# Reading a nanobody interface with the protease Prp, swap by swap

The target is the ribosomal processing cysteine protease Prp from Bacillales, possibly a single domain of it.

Target sequence: MIQVTIYRNDNRITAFKLSGHADSGPYGYDLVCAGVSAVSIGTVNAVMTLCDADLQIEQGEDGGYLYVQIPTNAVDNIEQVQLLFEGMLVSLQSIESEYGEFIKIRTL

Starting nanobody (VHH) sequence: EVQLVESGGGVVQPGGSLRLSCAASGFTVSTAAMYWYRQAAGIERELIASINVLGGTKYVDSVKGRFTISRDNSENTMYLQMNSLRAEDTGLYYCAAKALGPGSPLVELYWGQGTLVTVSS

Predicted structure:
């Protein structure tokens, strides 16, 4: 089961956490893992290069854990950063809608 | 392997100009956010100019209007044009890039070795 946790404050995404996206599993699970990794890592890379945002990234040694924090202060492009991460969430929700037995999204 | 190699530093009189270069290898400068940092003796590195993937530029107030960041995609090189140089601009100048390096799916920050600029009479 891929676990996605979205952290919010004042309707803004402040962080997200991803686990289980590198685990082996039944047919279809590997495809969902690849899709989740592409969406999440791709969004992180886009934010860092397009929005010039410094993200705090923690990644497990086996690649099965990713924790990303958006600094709460002094982000000049906060609206653009939020748009990219909201787009990430929409993409992950689309995956969950079809593959809900493999992925669970929660907001805290 | 990602490498950033600065050049163009030297000694210049106040009011003079220098052009710094940062030759990149292991990534394409058009796909990276790139930066110039400066470090005066006994002080932490300070970000002075940046250029993003879309070509948007930012400058710290102390260099705004005097320094221009640019890049040449055909030479895979970033530049810093420094005009109206002052004694307080003396320091070690580093280029940096947020880029995808070989073997890593995440963007990382890479640093050059620095080039020395001395503004003195």
């Amino acid at each position: 089961m891929i676990q996605v946790t979205i952290y919010r404050n004042d309707n803004r995404i402040t962080a997200f956490k991803l686990s289980g996206h590198a685990d082996s599993g039944p047919y279809g699970y590997d495809l969902v893992c690849a899709g989740v990794s592409a969406v999440s890592i791709g969004t992180v890379n886009a934010v860092m290069t397009l929005c010039d945002a410094d993200l705090q990234i923690e990644q497990g040694e086996d690649g099965g854990y990713l924790y990303v924090q958006i600094p709460t202060n002094a982000v000049d492009n906060i609206e653009q950063v939020q748009l990219l991460f909201e787009g990430m969430l929409v993409s992950l929700q689309s995956i969950e809608s079809e593959y809900g037995e493999f992925i669970k999204i929660r907001t805290l | 392997e990602v490498q950033l190699v600065e050049s163009g530093g030297g000694v210049v009189q106040p009011g003079g100009s220098l052009r710094l270069s940062c030759a990149a290898s292991g990534f394409t400068v058009s796909t990276a956010a790139m930066y110039w940092y400066r470090q005066a003796a006994g002080i932490e590195r300070e970000l002075i100019a940046s250029i993003n993937v879309l070509g948007g530029t930012k400058y710290v107030d102390s260099v705004k209007g005097r320094f221009t960041i640019s890049r040449d995609n055909s030479e895979n090189t970033m530049y810093l044009q420094m005009n109206s140089l002052r004694a307080e601009d003396t320091g070690l100048y580093y280029c940096a890039a947020k880029a995808l390096g070989p073997g890593s799916p995440l963007v990382e920050l890479y640093w050059g070795q620095g080039t020395l600029v001395t503004v003195s009479s």

Numbering runs sequentially along each chain and follows no antibody scheme. Every structure and binding outcome here is computed rather than measured.

The site on Prp combines a largely nonpolar helical surface (Ile41, Val44, Asn45, Met48, Thr49, Leu50 and Cys51) with loops carrying the acidic Asp52, Asp54 and Asp76.

All three of the nanobody's binding loops, or CDRs, take part. In CDR1, Ala33 rests on target Thr49 and Tyr35 hydrogen-bonds to target Asp52. In CDR2, Val53 and Leu54 lie against target Leu50, while Lys58 pairs with target Asp76. In CDR3, Lys98 forms salt bridges with target Asp52 and Asp54, and Pro105, Leu106 and Val107 meet the helix.

Each round makes one swap in the parent sequence, meaning the best nanobody so far.

## 1. Leucine in place of Val107

With leucine at this CDR3 position, predicted affinity is far lower than for the parent sequence. Valine nestles against target Asn45, Met48 and Thr49, and its backbone hydrogen-bonds to Asn45. The variant cannot be placed reliably on Prp. Leucine is also nonpolar, but it is longer and branches farther from the backbone, so shape is the likely problem.

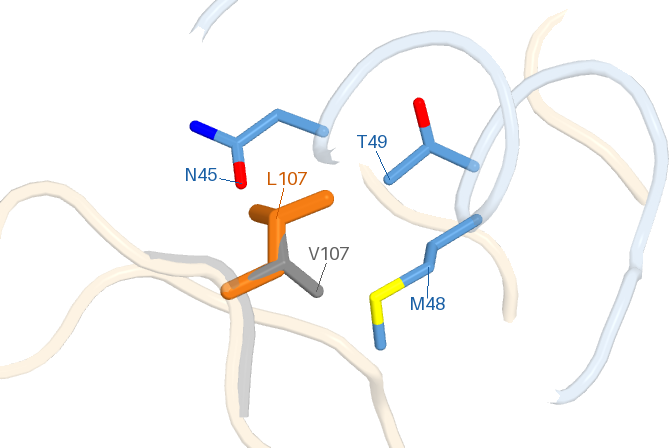
Leucine (orange) in place of Val107 (gray), overlaid on the parent's pose, with target Asn45, Met48 and Thr49 (blue). In every panel, a dashed line is a polar contact in that particular model; the text follows the consensus of the predictions, so the two can differ.

## 2. Arginine in place of Pro102

The modelled affinity of the arginine variant comes out about even with the parent sequence, which is kept. Neither residue keeps up a contact with Prp from this part of CDR3. Elsewhere, binder Lys98 gains a hydrogen bond to the backbone of target Met48, and binder Pro105 meets target Ile41, without evident benefit.

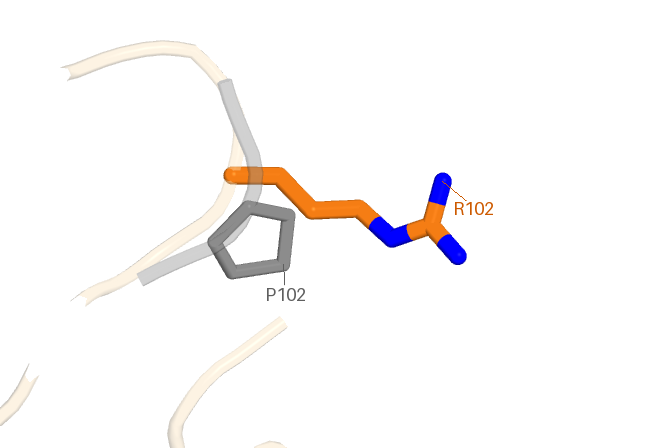
Arginine in place of Pro102, with no target residue near enough to draw.

## 3. Proline in place of Gly101

Proline here moves predicted binding in no clear direction, and the parent sequence stays. This CDR3 position has no lasting contact with Prp in either form. Binder Lys98 trades its salt bridge with target Asp52 for a hydrogen bond to the Met48 backbone, and binder Pro105 settles on target Ile41. The loop seems to tolerate a stiffer residue here.

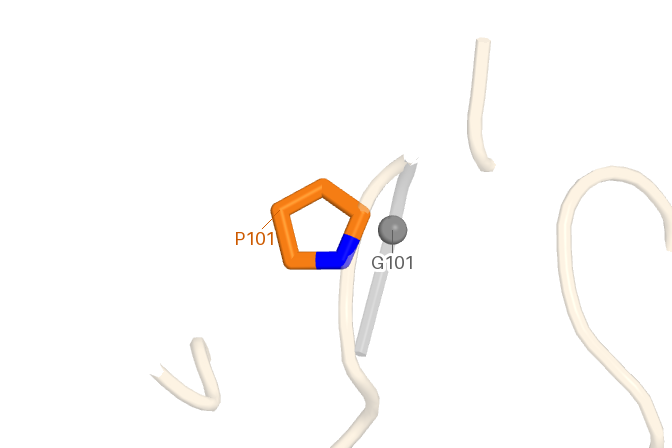
Proline in place of Gly101, with no target residue in drawing range.

## 4. Valine in place of Leu106

Computed affinity is lower with valine, so the swap is dropped. From CDR3, leucine covers the nonpolar Ile41 and Val44 on the target helix, whereas valine only grazes Ile41 and Asn45. The shorter side chain probably cannot reach far enough to shield this patch from water.

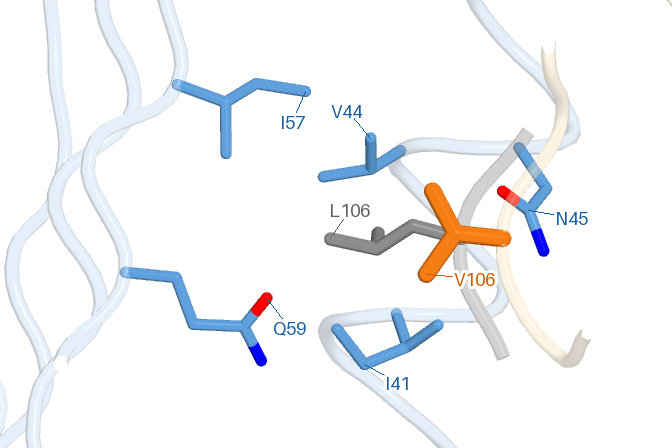
Valine in place of Leu106, with target Ile41, Val44, Asn45, Ile57 and Gln59.

## 5. Threonine in place of Gly56

The threonine variant comes out ahead in predicted affinity and becomes the parent sequence. Neither residue at this CDR2 position touches Prp consistently, and binder Lys98 even loses its hydrogen bond to the backbone of target Ala53. The contacts do not explain the gain.

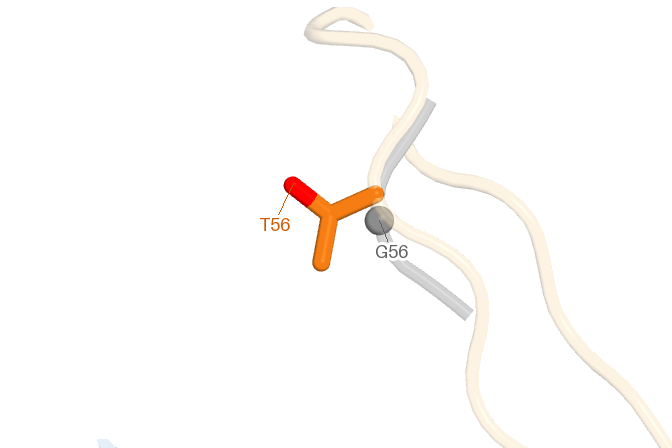
Threonine in place of Gly56, with no target residue close enough to show.

## 6. Leucine in place of Val107, alongside Thr56

In the new parent sequence, leucine again sends predicted binding sharply downward, and valine stays. Valine's fit against target Asn45, Met48 and Thr49 gives way to a complex with no dependable arrangement. Thr56 evidently does nothing to make this CDR3 position more forgiving.

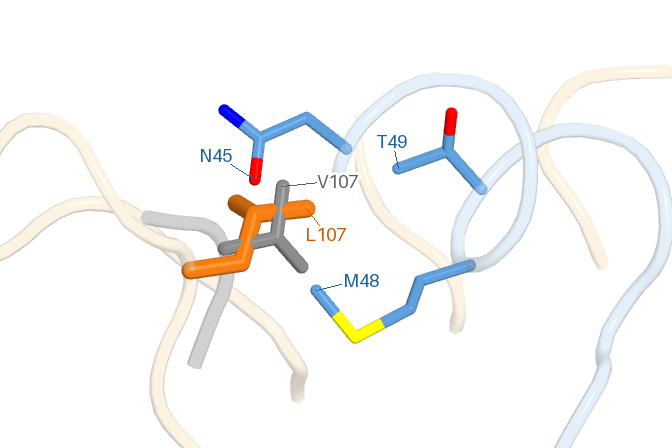
Leucine in place of Val107, with target Asn45, Met48 and Thr49.

## 7. Tryptophan in place of Tyr35

Expected affinity is far lower with tryptophan, and the parent sequence stands. Tyrosine hydrogen-bonds from CDR1 to target Asp52, while the variant finds no convincing placement. Tryptophan can donate a hydrogen bond too, but its fused rings may be too bulky for this spot.

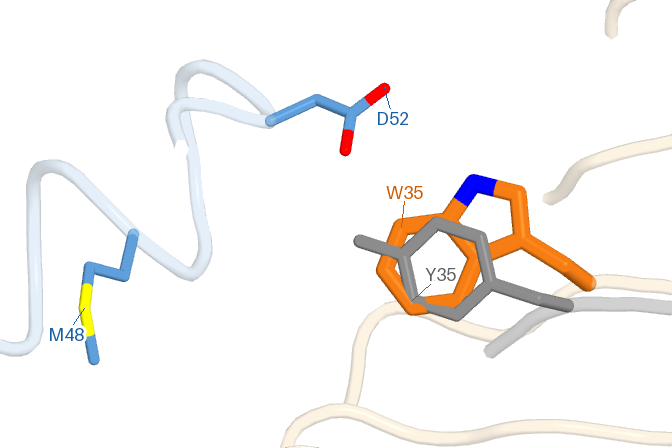
Tryptophan in place of Tyr35, with target Met48 and Asp52.

## 8. Arginine in place of Lys98

Set against the parent sequence, the arginine variant comes out about level in modelled affinity and is not adopted. In the current parent, this CDR3 lysine forms a salt bridge with target Asp54. Arginine preserves it and also leans on target Met48. Either long, positive side chain appears to suit the acidic loop.

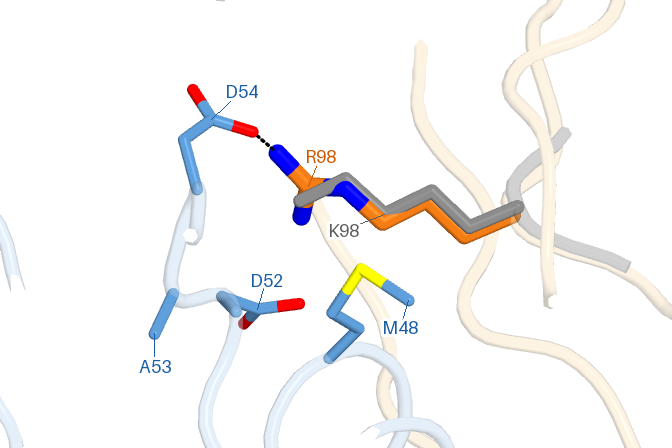
Arginine in place of Lys98, with target Met48, Asp52, Ala53 and Asp54.

## 9. Glycine in place of Lys98

Glycine drives predicted binding steeply downward, so lysine remains. Without a side chain, nothing at this position can pair with target Asp54, and the nanobody's placement becomes uncertain. Read beside round 8, this suggests that a positive charge with reach matters, though glycine's flexibility could also unsettle CDR3.

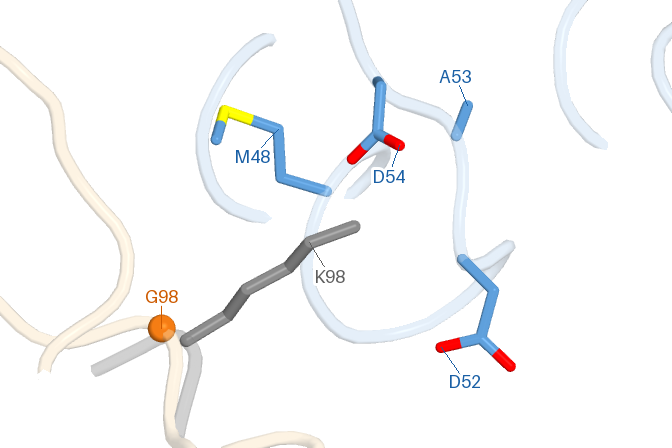
Glycine in place of Lys98, overlaid on the parent's pose, with target Met48, Asp52, Ala53 and Asp54.

## 10. Glycine in place of Val53

Computed affinity is higher with glycine, which joins Thr56 in the parent sequence. Valine lies against target Thr49 and Leu50, whereas glycine forms a backbone-to-backbone hydrogen bond with Thr49. Binder Ala33 now also touches target Asp52, and binder Asn52 settles against target Leu50 and Cys51. Removing the side chain plausibly lets CDR2 draw closer to the end of the helix, bringing its neighbors along.

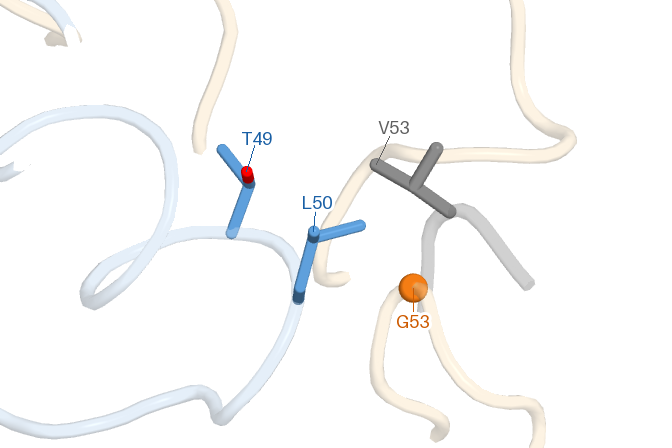
Glycine in place of Val53, with target Thr49 and Leu50.

## 11. Histidine in place of Lys58

The histidine variant roughly ties with the parent sequence in predicted affinity, and lysine is retained. From CDR2, lysine lies against target Asp76 and forms a salt bridge with it, while histidine holds no regular contact. That bridge seems to contribute little, perhaps because water competes well for exposed charges.

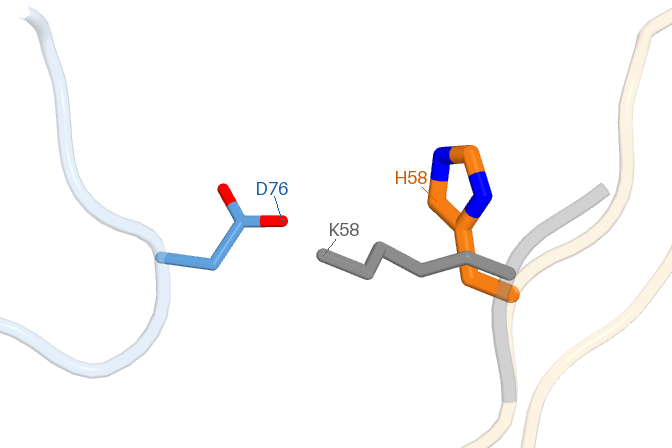
Histidine in place of Lys58, with target Asp76.

## 12. Glutamine in place of Val107

With glutamine, modelled binding falls a long way, and the swap is discarded. The backbone hydrogen bond to target Asn45 survives, as does contact with Asn45 and Met48, but contact with Thr49 is lost. A long, polar side chain appears to be a poor substitute for compact valine on this face of the helix.

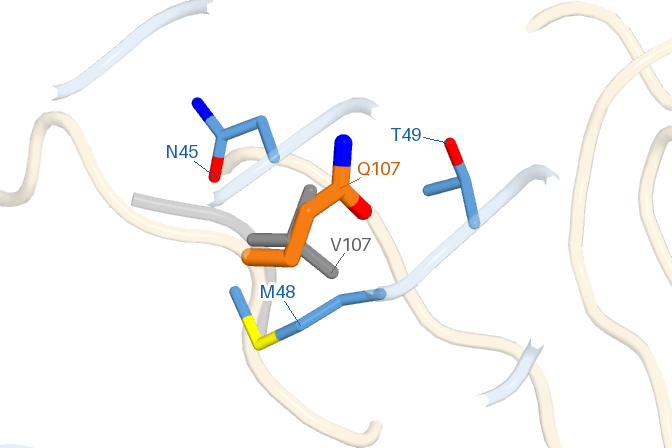
Glutamine in place of Val107, with target Asn45, Met48 and Thr49.

## 13. Isoleucine in place of Asn52

Predicted affinity is lower with isoleucine, so the parent sequence is unchanged. This CDR2 asparagine hydrogen-bonds to the backbone of target Leu50 and touches Leu50, Cys51 and Asp52. Isoleucine, whose side chain cannot hydrogen-bond, keeps only the contacts with Cys51 and Asp52.

The losses spread. Binder Gly53 and Leu54 lose their backbone hydrogen bonds with target Thr49 and Leu50, respectively, and binder Ala33 leaves target Asp52, although binder Leu106 picks up target Gln59. The asparagine probably helps hold CDR2 against the end of the helix.

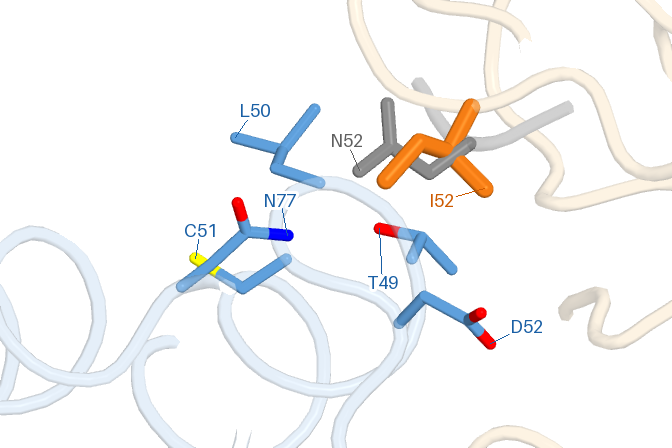
Isoleucine in place of binder Asn52, with target Thr49, Leu50, Cys51, Asp52 and Asn77.

## 14. Serine in place of Val107

The serine variant comes out far behind the parent sequence in computed affinity and is set aside. Serine keeps the backbone hydrogen bond to target Asn45 and adds a side-chain bond to it, but gives up valine's close fit against Asn45, Met48 and Thr49. Binder Asn52 also slips off target Cys51. The added bond apparently cannot repay the lost nonpolar contact.

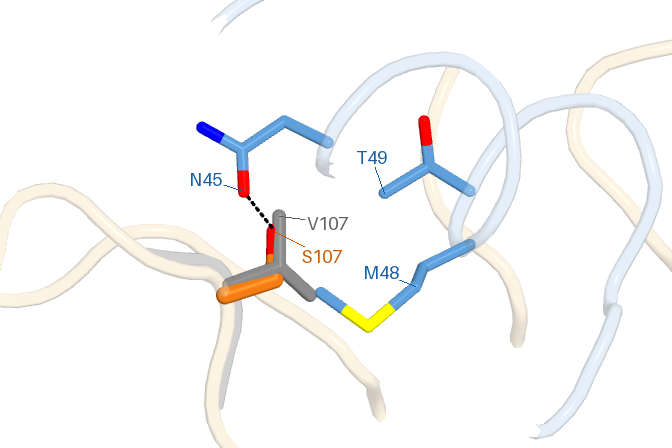
Serine in place of Val107, with target Asn45, Met48 and Thr49.

## 15. Histidine in place of Tyr35

Histidine moves predicted binding upward and is carried forward with Gly53 and Thr56. Like tyrosine, it rests against target Asp52 and hydrogen-bonds to it. The difference appears at binder Lys98, which gains hydrogen bonds to the backbone of target Asp52 and Ala53. A smaller ring in CDR1 may let the acidic loop sit more snugly, which would also fit tryptophan's result in round 7.

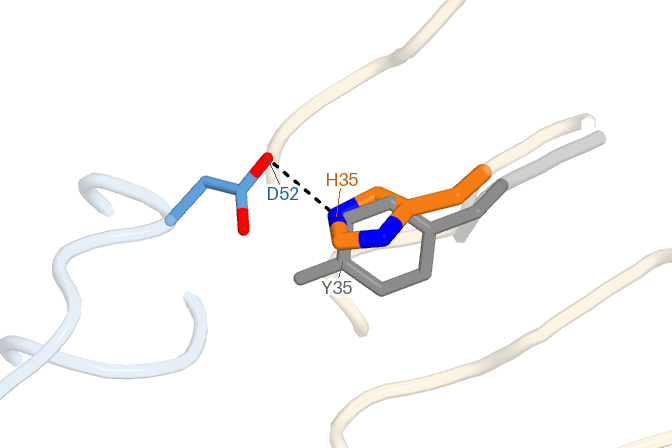
Histidine in place of Tyr35, with target Asp52.

## 16. Threonine in place of Val107

Expected affinity is lower with threonine, so valine stays. Threonine keeps the backbone hydrogen bond to target Asn45 and the fit against Met48 and Thr49, but its side chain now hydrogen-bonds to Asn45 instead of nestling against it. It shares valine's branched shape, which may explain why the drop is milder than with leucine, glutamine or serine. Even so, a methyl group seems to serve better here than a hydroxyl.

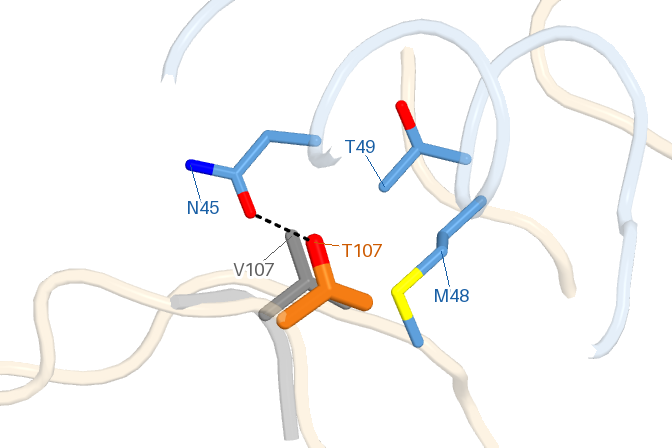
Threonine in place of Val107, with target Asn45, Met48 and Thr49.

## 17. Threonine in place of Asn52

In modelled affinity, this variant comes out about even with the parent sequence, which keeps asparagine. Threonine preserves the hydrogen bond to the backbone of target Leu50 and the contact with Asp52, while leaning on Cys51 instead of Leu50. The contrast with isoleucine suggests that a small hydrogen-bond donor is what this CDR2 position needs.

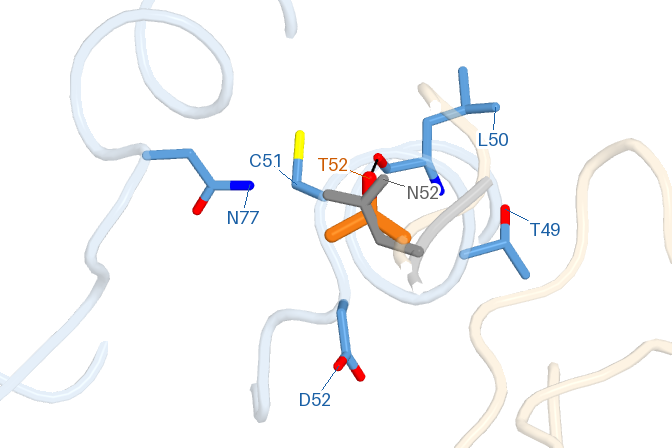
Threonine in place of binder Asn52, with target Thr49, Leu50, Cys51, Asp52 and Asn77.

## 18. Proline in place of Ala32

Proline leaves predicted binding about where it was, and the swap is not kept. Both residues merely brush target Thr49, so this CDR1 position probably lies too near the rim of the interface for the change to matter.

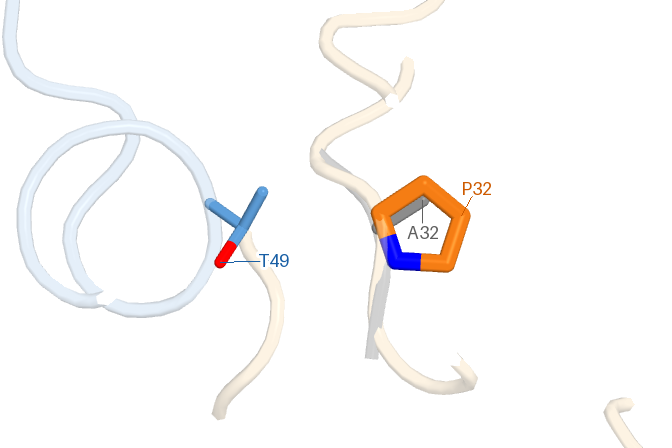
Proline in place of Ala32, with target Thr49.

## The best design and what Prp wants from a binder

The best design overall is the parent sequence established in round 15: EVQLVESGGGVVQPGGSLRLSCAASGFTVSTAAMHWYRQAAGIERELIASINGLGTTKYVDSVKGRFTISRDNSENTMYLQMNSLRAEDTGLYYCAAKALGPGSPLVELYWGQGTLVTVSS

It carries histidine in place of Tyr35, glycine in place of Val53 and threonine in place of Gly56. Its predicted binding is far better than that of the starting nanobody, and its interface is modelled with confidence.

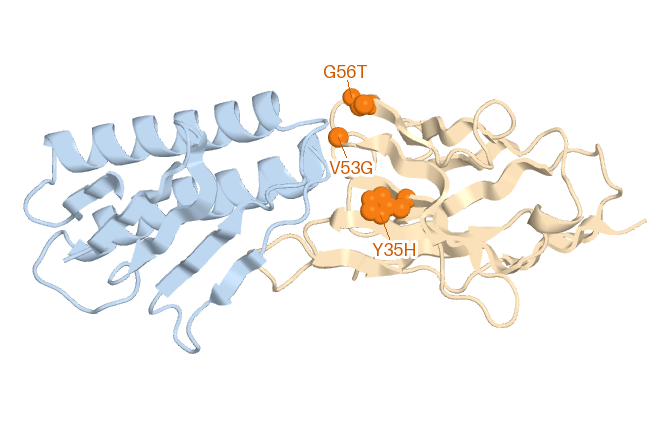
The whole final complex, with Prp in pale blue, the nanobody in pale orange and the side chains that differ from the start as orange spheres.

Along the target helix, the predictions favor nonpolar side chains of the appropriate shape. Binder position 107 does best with compact valine against target Asn45, Met48 and Thr49, while position 106 prefers the reach of leucine toward target Ile41.

At the end of the helix, they favor hydrogen bonds to the target backbone. Glycine at binder position 53 bonds with target Thr49, and a small donor at binder position 52, asparagine or threonine, bonds with target Leu50. Threonine is also preferred to glycine at binder position 56, for reasons the contacts leave open.

At the acidic loop, they favor lysine or arginine at binder position 98 to pair with target Asp54, and a modest hydrogen-bonding ring at position 35, histidine ahead of tyrosine, to meet target Asp52. Binder positions 32, 58, 101 and 102 each tolerate the one swap tried.

The predictions argue against longer or polar side chains at binder position 107, a shorter one at 106, a bulkier ring at 35, a nonpolar one at 52, and removal of the positive side chain at 98.